# Fitting a minibinder to a Corynebacterium regulator

The surface this binder covers is mostly helical: a patch of leucine, phenylalanine and alanine bordered by charged and polar side chains. It belongs to a putative transcription regulator from Corynebacterium. All structures and outcomes here are computed predictions, and none comes from an experiment.

Target sequence: MFSSQQLPLYERKANLFKGLAHPYRIRILEILSTESQVPVSAMIQETGLESSHLSQHLAVLRKYGLVTSERNANAVSYSLTHPQVADLLRTARALLNQMLAHSSDQLTSISTLPDIEAHPEQNGTQVSGVTTA

Starting binder sequence: SKREIVEDMKEIMEKYKDKDPKAFKKMYNMAEKVYNKLAEKGEDDEDASEAFMFFLLAMLDFLFNLMLLDNQ

The two are predicted to dock like this:
């Protein structure tokens, strides 16, 4: 059960997840993970997004406290609010890779067992072991 | 390899040892257990792979909680 002190922290955690839950926002955060003070023009070039689309995603990231902006002369640049975001993205990639490897193993197992366990010998179809690492 | 990834995660959590030493100690002990399980049972063992996946989930939670501390 959440205590009255714990519930606000869970709401803040949920809001961080809302900021992360979009492919383009993940890509933006990856760009910002490799360098700070990235100009909007560089992010347009790296993402291939239209300027208005990028602005919308940056607004969401700012809303949830994941990025900060700074005006440098005549350009706006962005940085991560939390350096931990870079480590979180690295960890999430490792988890995704583990999940994809597991799904590939399951698909391979299904394809190598065309019949249920008690099946006659296969006629002309030999599912060679597509070996996953 | 998964063990190499566990070692990478140990380096990451070390960056934040002073921010939350109690959470760090818990995560570090979990990393050691997962490493040893992978070494003992093998990288492709189902139980070891499951423990590795749960470790990565715990690592994500650890990093999220550190971000919450920065915002307080």
């Amino acid at each position: 059960m959440f205590s009255s002190q714990q519930l606000p922290l869970y709401e803040r955690k949920a809001n961080l997840f809302k900021g992360l839950a979009h492919p383009y926002r993940i890509r933006i955060l990856e760009i910002l993970s490799t360098e700070s003070q990235v100009p909007v023009s560089a992010m347009i070039q790296e993402t291939g997004l239209e300027s208005s689309h990028l602005s919308q995603h940056l607004a969401v990231l700012r809303k949830y406290g994941l990025v900060t902006s700074e005006r440098n002369a005549n350009a706006v640049s962005y940085s991560l609010t939390h350096p931990q975001v870079a480590d979180l993205l690295r960890t999430a990639r490792a988890l995704l890779n583990q999940m994809l490897a597991h799904s590939s193993d399951q698909l391979t197992s299904i394809s190598t067992l065309p019949d249920i366990e008690a099946h006659p010998e296969q006629n002309g179809t030999q599912v060679s072991g597509v070996t996953t690492a | 390899s998964k063990r190499e990834i566990v070692e990478d995660m140990k380096e990451i959590m070390e960056k934040y040892k002073d921010k939350d030493p109690k959470a760090f100690k818990k995560m570090y002990n979990m990393a050691e257990k997962v490493y040893n399980k992978l070494a003992e049972k093998g990288e492709d063992d189902e139980d070891a792979s499951e423990a590795f996946m749960f470790f990565l989930l715990a690592m994500l939670d650890f990093l999220f909680n550190l971000m919450l501390l920065d915002n307080q």

The 72-residue binder meets the target with its first and third helices. Helix 3 lays hydrophobic side chains across target L16, F17, L88 and L95, while helix 1 sits beside target Q84, D87, R90 and T91. Each mutant is made from the best binder so far, called the baseline, and compared with it. All edits are to the binder.

## 1. What comes of F to Y at position 62 and N to E at position 71?

Both sit in helix 3, where F62 has no steady contact with the target and N71 hydrogen-bonds to target H82. Together the edits are expected to enhance affinity, and both enter the baseline.

The pose shifts. E71 keeps the hydrogen bond, rests against target H82 and adds a salt bridge to target R12, while Y62 still lacks a steady partner. The new charge pair is a plausible cause, although neither edit is tested alone.

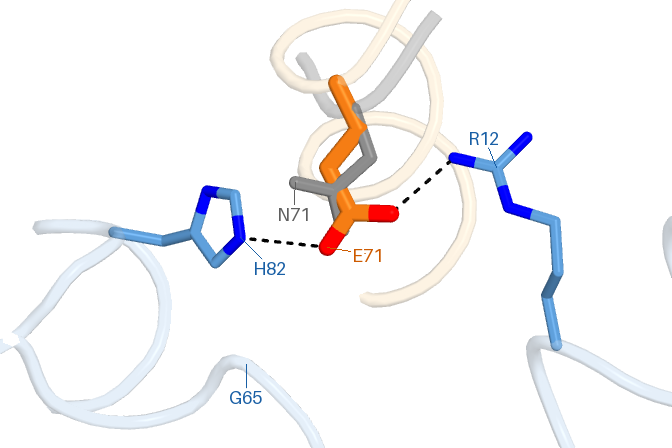
N to E at position 71, with the old side chain in gray, the new one in orange, and target R12, G65 and H82 in blue. These views use one predicted model apiece and draw its polar contacts as dashes; the text follows the consensus of the predictions, so the two can differ.

## 2. Does D to E at position 61 make a difference?

D61, on helix 3, forms a salt bridge with target K13. Predicted affinity stays about the same, so the baseline stands.

E61 keeps the bridge, though binder N65 loses its hydrogen bond to the same lysine. The flexible lysine can apparently pair with an acid of either length.

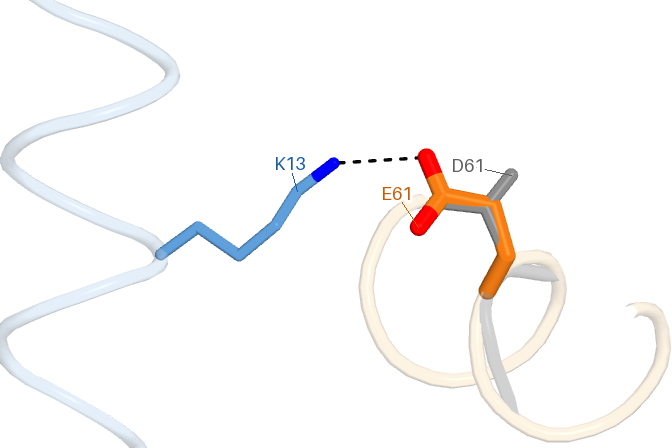
D to E at position 61 beside target K13, with the old binder overlaid on the new pose.

## 3. How does L to V at position 56 fare?

L56 extends from helix 3 to lie against target A94 and L95. The edit is expected to reduce affinity sharply.

The mutant has no reliable predicted pose, so its contacts cannot be read. Valine is shorter than leucine and less suited to helices, so it may both leave a gap and unsettle helix 3.

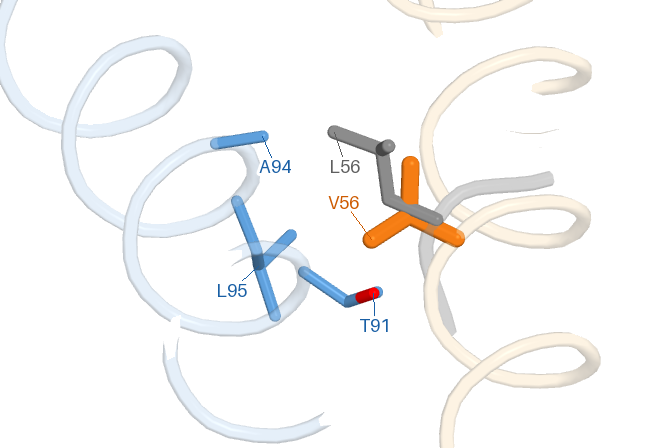
L to V at position 56, with target T91, A94 and L95.

## 4. What about K to P at position 19 with Q to L at position 72?

K19 in helix 1 only grazes target Q84, and Q72 at the chain's end just brushes target R12. A large reduction in affinity is predicted.

The binder can no longer be placed with confidence, and such faint original contacts hardly explain why. Proline lacks the backbone hydrogen that helical bonding uses and may distort helix 1, but the leucine could also contribute.

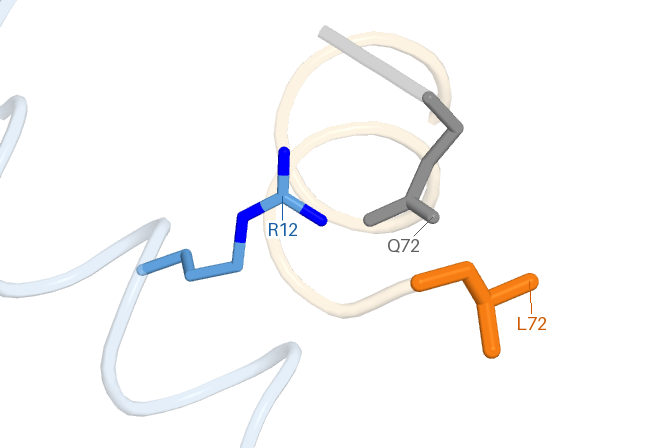
Q to L at position 72 near target R12, with the mutant overlaid on the earlier pose.

## 5. What does K to Y at position 15 do?

K15, on helix 1, makes a salt bridge with target D87. Tyrosine here is expected to reduce affinity greatly.

No dependable pose emerges. A neutral ring cannot replace the charge pair, and its bulk may be hard to fit at this polar edge.

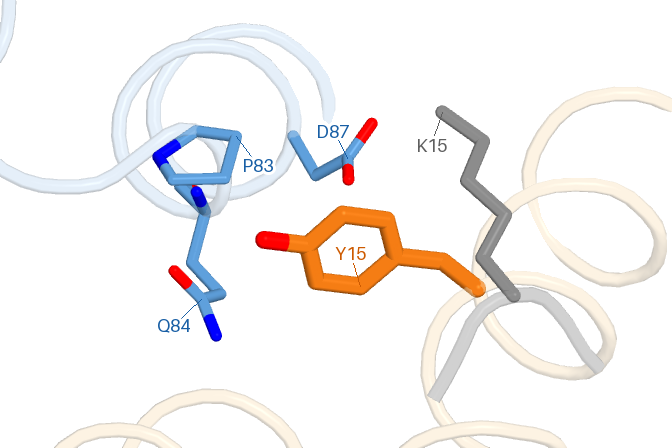
K to Y at position 15 near target P83, Q84 and D87, with the mutant overlaid on the earlier pose.

## 6. How does M to F at position 53 play out?

M53, on helix 3, rests against target Q98. Modelled affinity is reduced, and methionine stays.

F53 contacts target L95 and M99 instead. These are reasonable neighbours for phenylalanine, so the contacts alone do not explain the loss. A rigid ring may fit here less comfortably than a flexible chain.

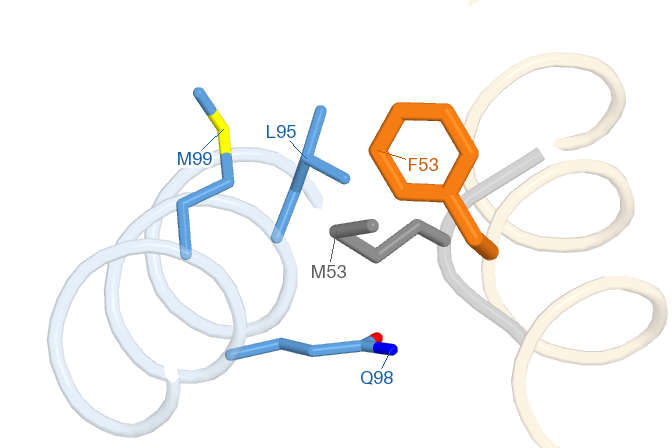
M to F at position 53, with target L95, Q98 and M99.

## 7. What follows from K to N at position 15?

The baseline still has K15 paired with target D87. This edit is expected to reduce affinity.

N15 makes no lasting target contact, although binder D70 now leans on target H82. Asparagine and tyrosine differ greatly in size but both remove the positive charge, which suggests that the salt bridge matters.

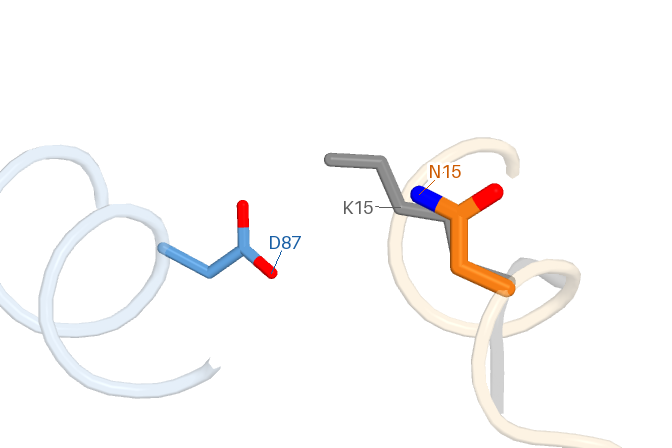
K to N at position 15, beside target D87.

## 8. What happens with M to R at position 53 and L to Q at position 66?

On helix 3, M53 touches target Q98 and L66 touches target Q84. The prediction for the pair is reduced affinity.

R53 still meets target Q98, but Q66 scarcely reaches target Q84. Binder I12 gains contact with target R90, and binder E71 stops resting against target H82. Both edits put polar groups in place of hydrophobic ones, which may loosen the fit, and either could be responsible.

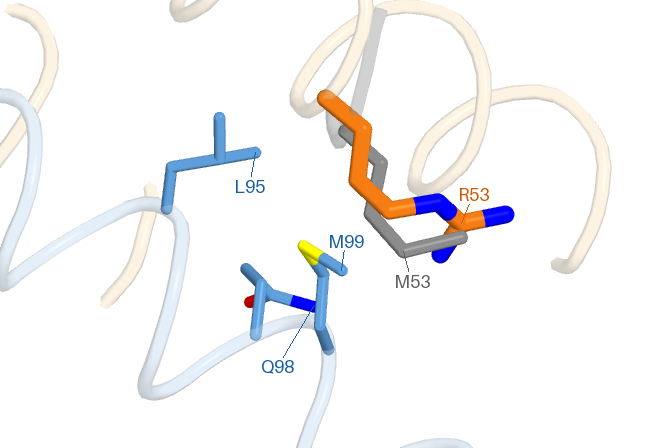
M to R at position 53, with target L95, Q98 and M99.

## 9. Where do I to D at position 12 and Y to L at position 16 lead?

Both helix 1 residues lie against target D87. Y16 also hydrogen-bonds to it and touches target Q84. Expected affinity falls steeply.

The mutant's placement is uncertain, leaving chemistry as the only guide. Aspartate would bring a negative charge near target D87, while leucine removes the hydroxyl that bonded to it. Either or both could do the damage.

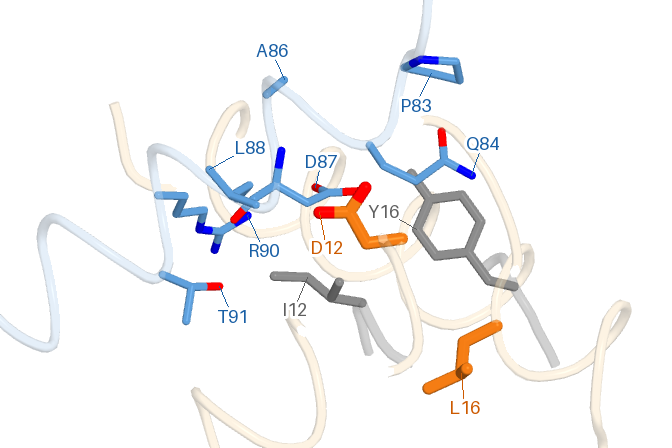
I to D at position 12 and Y to L at position 16, overlaid on the earlier pose near target Q84, D87, R90 and T91.

## 10. What is the effect of F to L at position 52?

F52, on helix 3, lies against target Q98. Leucine is expected to enhance affinity, and this mutant becomes the baseline.

L52 keeps that contact. Next door, binder M53 now reaches target H102, while binder M59 loses touch with target T91. The smaller side chain may let this part of the helix settle more snugly.

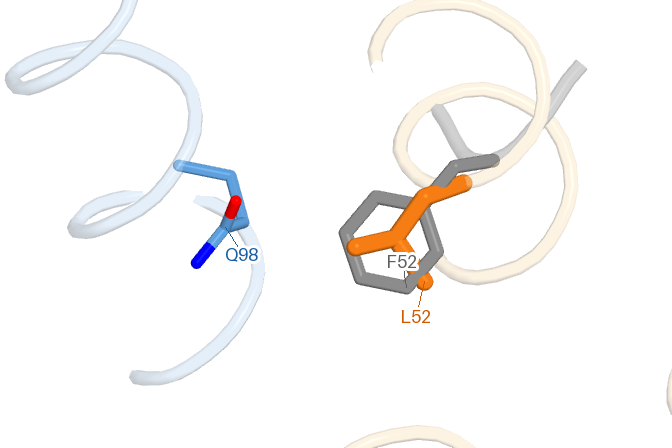
F to L at position 52, beside target Q98.

## 11. How do K to Q at position 2 and L to Q at position 66 fare?

K2 in helix 1 contacts target Q98, and L66 in helix 3 contacts target Q84. The combination is predicted to reduce affinity.

Q2 gains a hydrogen bond to target Q98, but Q66 only skims target Q84, and binder L63 loses contact with it. Both mutants carrying Q66 fall short, which casts suspicion on that edit without isolating it.

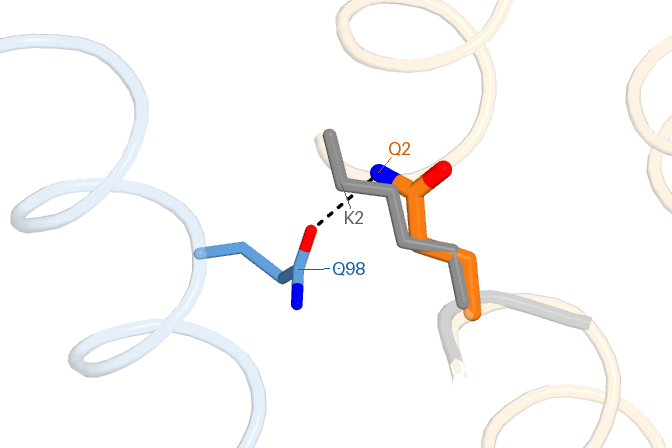
K to Q at position 2, beside target Q98.

## 12. Does L to I at position 60 matter?

L60 sits at the centre of the helix 3 face, against target L88, T91 and A92. Expected affinity is essentially unchanged, and the baseline keeps leucine.

I60 touches the same residues. This spot seems to tolerate different branching when size and hydrophobic character are preserved.

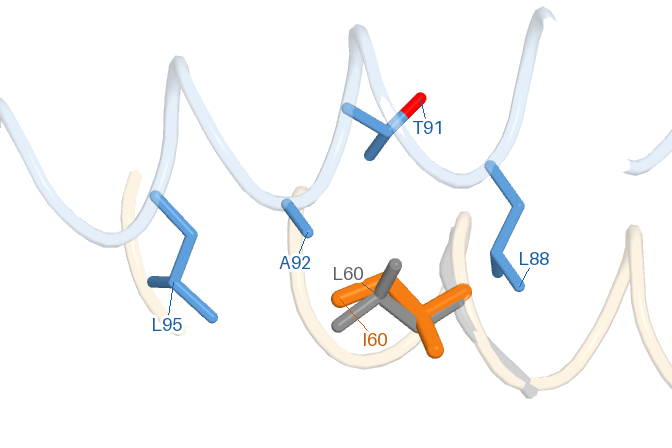
L to I at position 60, among target L88, T91, A92 and L95.

## 13. What comes of L to Q at position 63?

L63, on helix 3, nestles against target Q84, D87 and L88. With glutamine, affinity is expected to be reduced.

Q63 still touches target L88 and hydrogen-bonds to target T91 and the backbone of target D87. Binder M59 regains target T91, while binder L66 loses target Q84. The new bonds may not repay the cost of taking an amide out of water and giving up leucine's hydrophobic fit.

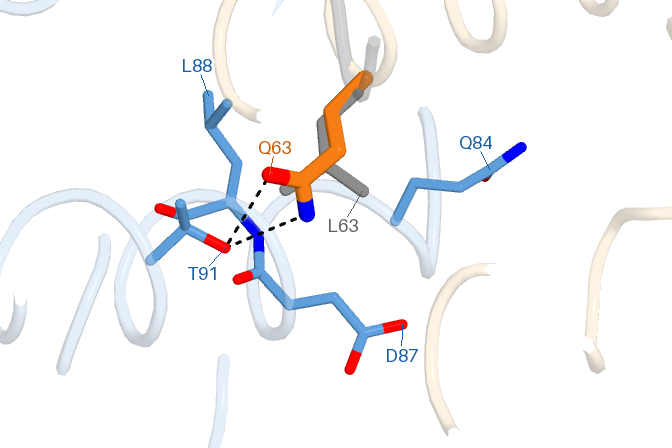
L to Q at position 63, with target Q84, D87, L88 and T91.

## 14. What does E to Y at position 71 do?

In the current baseline, E71 at the end of helix 3 rests against target H82 and hydrogen-bonds to it. Predicted affinity holds roughly level, so glutamate stays.

Y71 preserves both interactions and also lies against target R12. Binder D70 switches its hydrogen bond from target Q84 to target H82, and binder L63 loses target Q84. This edge appears to accept more than one arrangement.

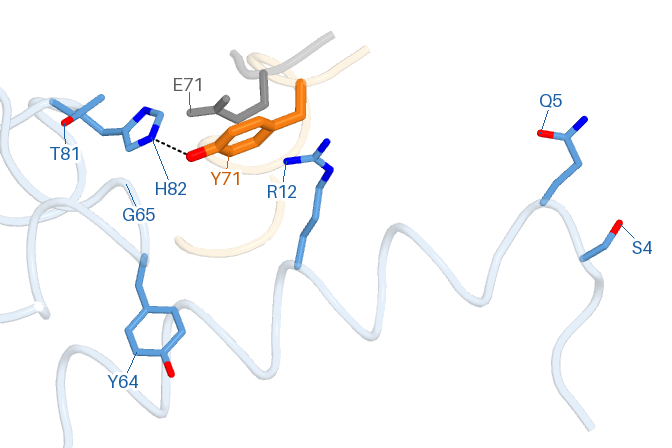
E to Y at position 71, with nearby target residues including R12, G65, T81 and H82.

## 15. How does L to M at position 63 turn out?

Binder L63 contacts target Q84, D87 and L88. Methionine is expected to reduce affinity by a wide margin.

M63 has the same partners. Elsewhere, binder M53 loses target H102 and binder L66 loses target Q84, while binder M59 regains target T91. These changes do not readily explain so large a drop. Together with the glutamine result, it suggests that leucine's particular shape matters here.

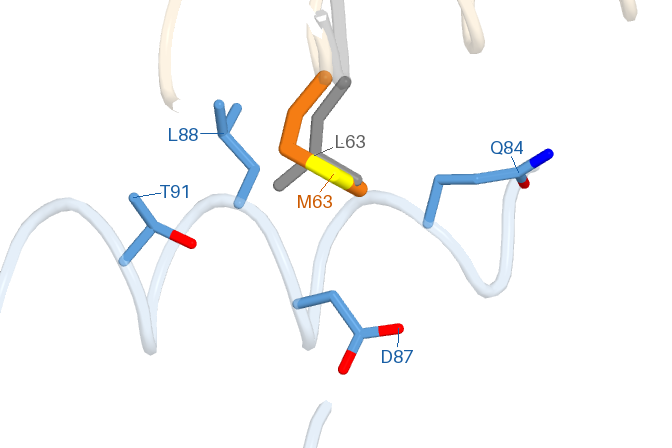
L to M at position 63, with target Q84, D87, L88 and T91.

## 16. What about L to M at position 57 with L to Q at position 63?

Along helix 3, L57 touches target L95, and L63 meets target Q84, D87 and L88. Reduced affinity is the computed result.

M57 keeps its partner, and Q63 bonds as before to target T91 and the backbone of target D87. Binder M53 loses target H102, and binder L66 loses target Q84. Q63 was unfavourable alone and probably accounts for the loss, with no evident rescue from M57.

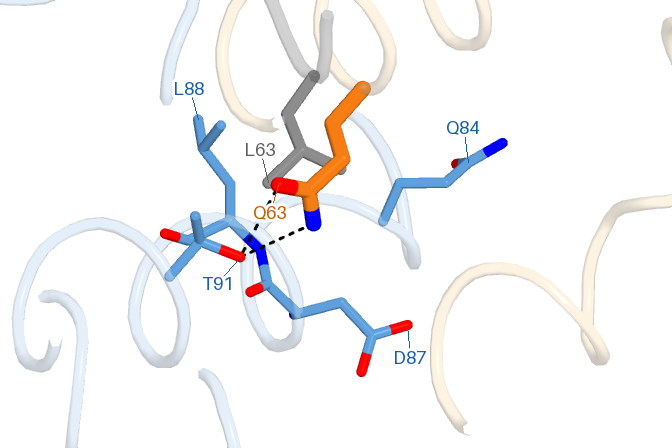
L to Q at position 63 in the double mutant, with target Q84, D87, L88 and T91.

## 17. What follows from M to L at position 53 and L to F at position 68?

M53 now spans target L95, Q98, M99 and H102. Farther along helix 3, L68 touches target L9, R12 and K13, with a backbone hydrogen bond to that arginine. These edits are expected to reduce affinity.

L53 retains only target Q98 and M99, while F68 loses target K13 and the hydrogen bond. Both sites give up contacts, so either may contribute.

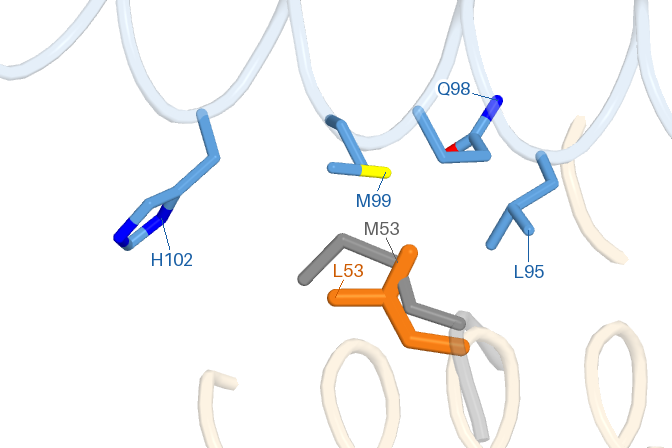
M to L at position 53, with target L95, Q98, M99 and H102.

## 18. How does F to V at position 64 play out?

F64, on helix 3, sits against the hydrophobic cluster of target L16, F17, L20 and L88. Enhanced affinity is predicted, and valine joins the baseline.

V64 keeps target F17 and L88, gives up target L16 and L20, and picks up target K13. The contacts offer no obvious reason for the gain. Perhaps the ring crowded the patch, and valine lets the helix sit more easily.

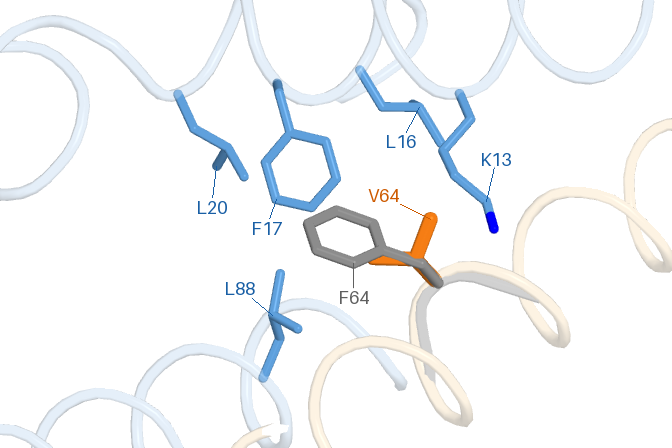
F to V at position 64, among target K13, L16, F17, L20 and L88.

## The resulting design

Mutant 18 is the best overall, with a confidently modelled interface. It carries F to L at position 52, F to Y at position 62, F to V at position 64 and N to E at position 71. Together these are expected to enhance affinity greatly over the starting binder.

Final binder sequence: SKREIVEDMKEIMEKYKDKDPKAFKKMYNMAEKVYNKLAEKGEDDEDASEALMFFLLAMLDYLVNLMLLDEQ

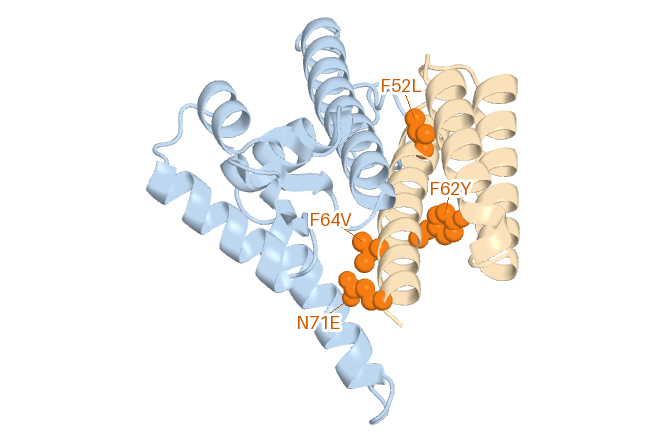
The final complex, with the target in pale blue, the binder in pale orange and side chains that differ from the start as orange spheres.

## What this target wants from a binder

The predictions favor a hydrophobic stripe of moderately sized side chains on binder helix 3. Leucine is preferred at 56, facing target A94 and L95, and at 63, facing target Q84, D87 and L88. Position 60 accepts leucine or isoleucine. Leucine at 52 and valine at 64 both do better than phenylalanine, and flexible methionine remains the best residue tried at 53.

Around that stripe, the predictions favor complementary polar groups: binder K15 and probably Y16 for target D87, either acid at 61 for target K13, and glutamate or tyrosine at 71 to hydrogen-bond with target H82.

The predicted losses argue against shortening binder L56 to valine, removing the charge at 15, or placing glutamine or methionine at 63, even when contacts are kept or hydrogen bonds added. On the less direct evidence of paired edits, they also discourage proline in helix 1, an acid facing target D87, and glutamine in place of binder L66.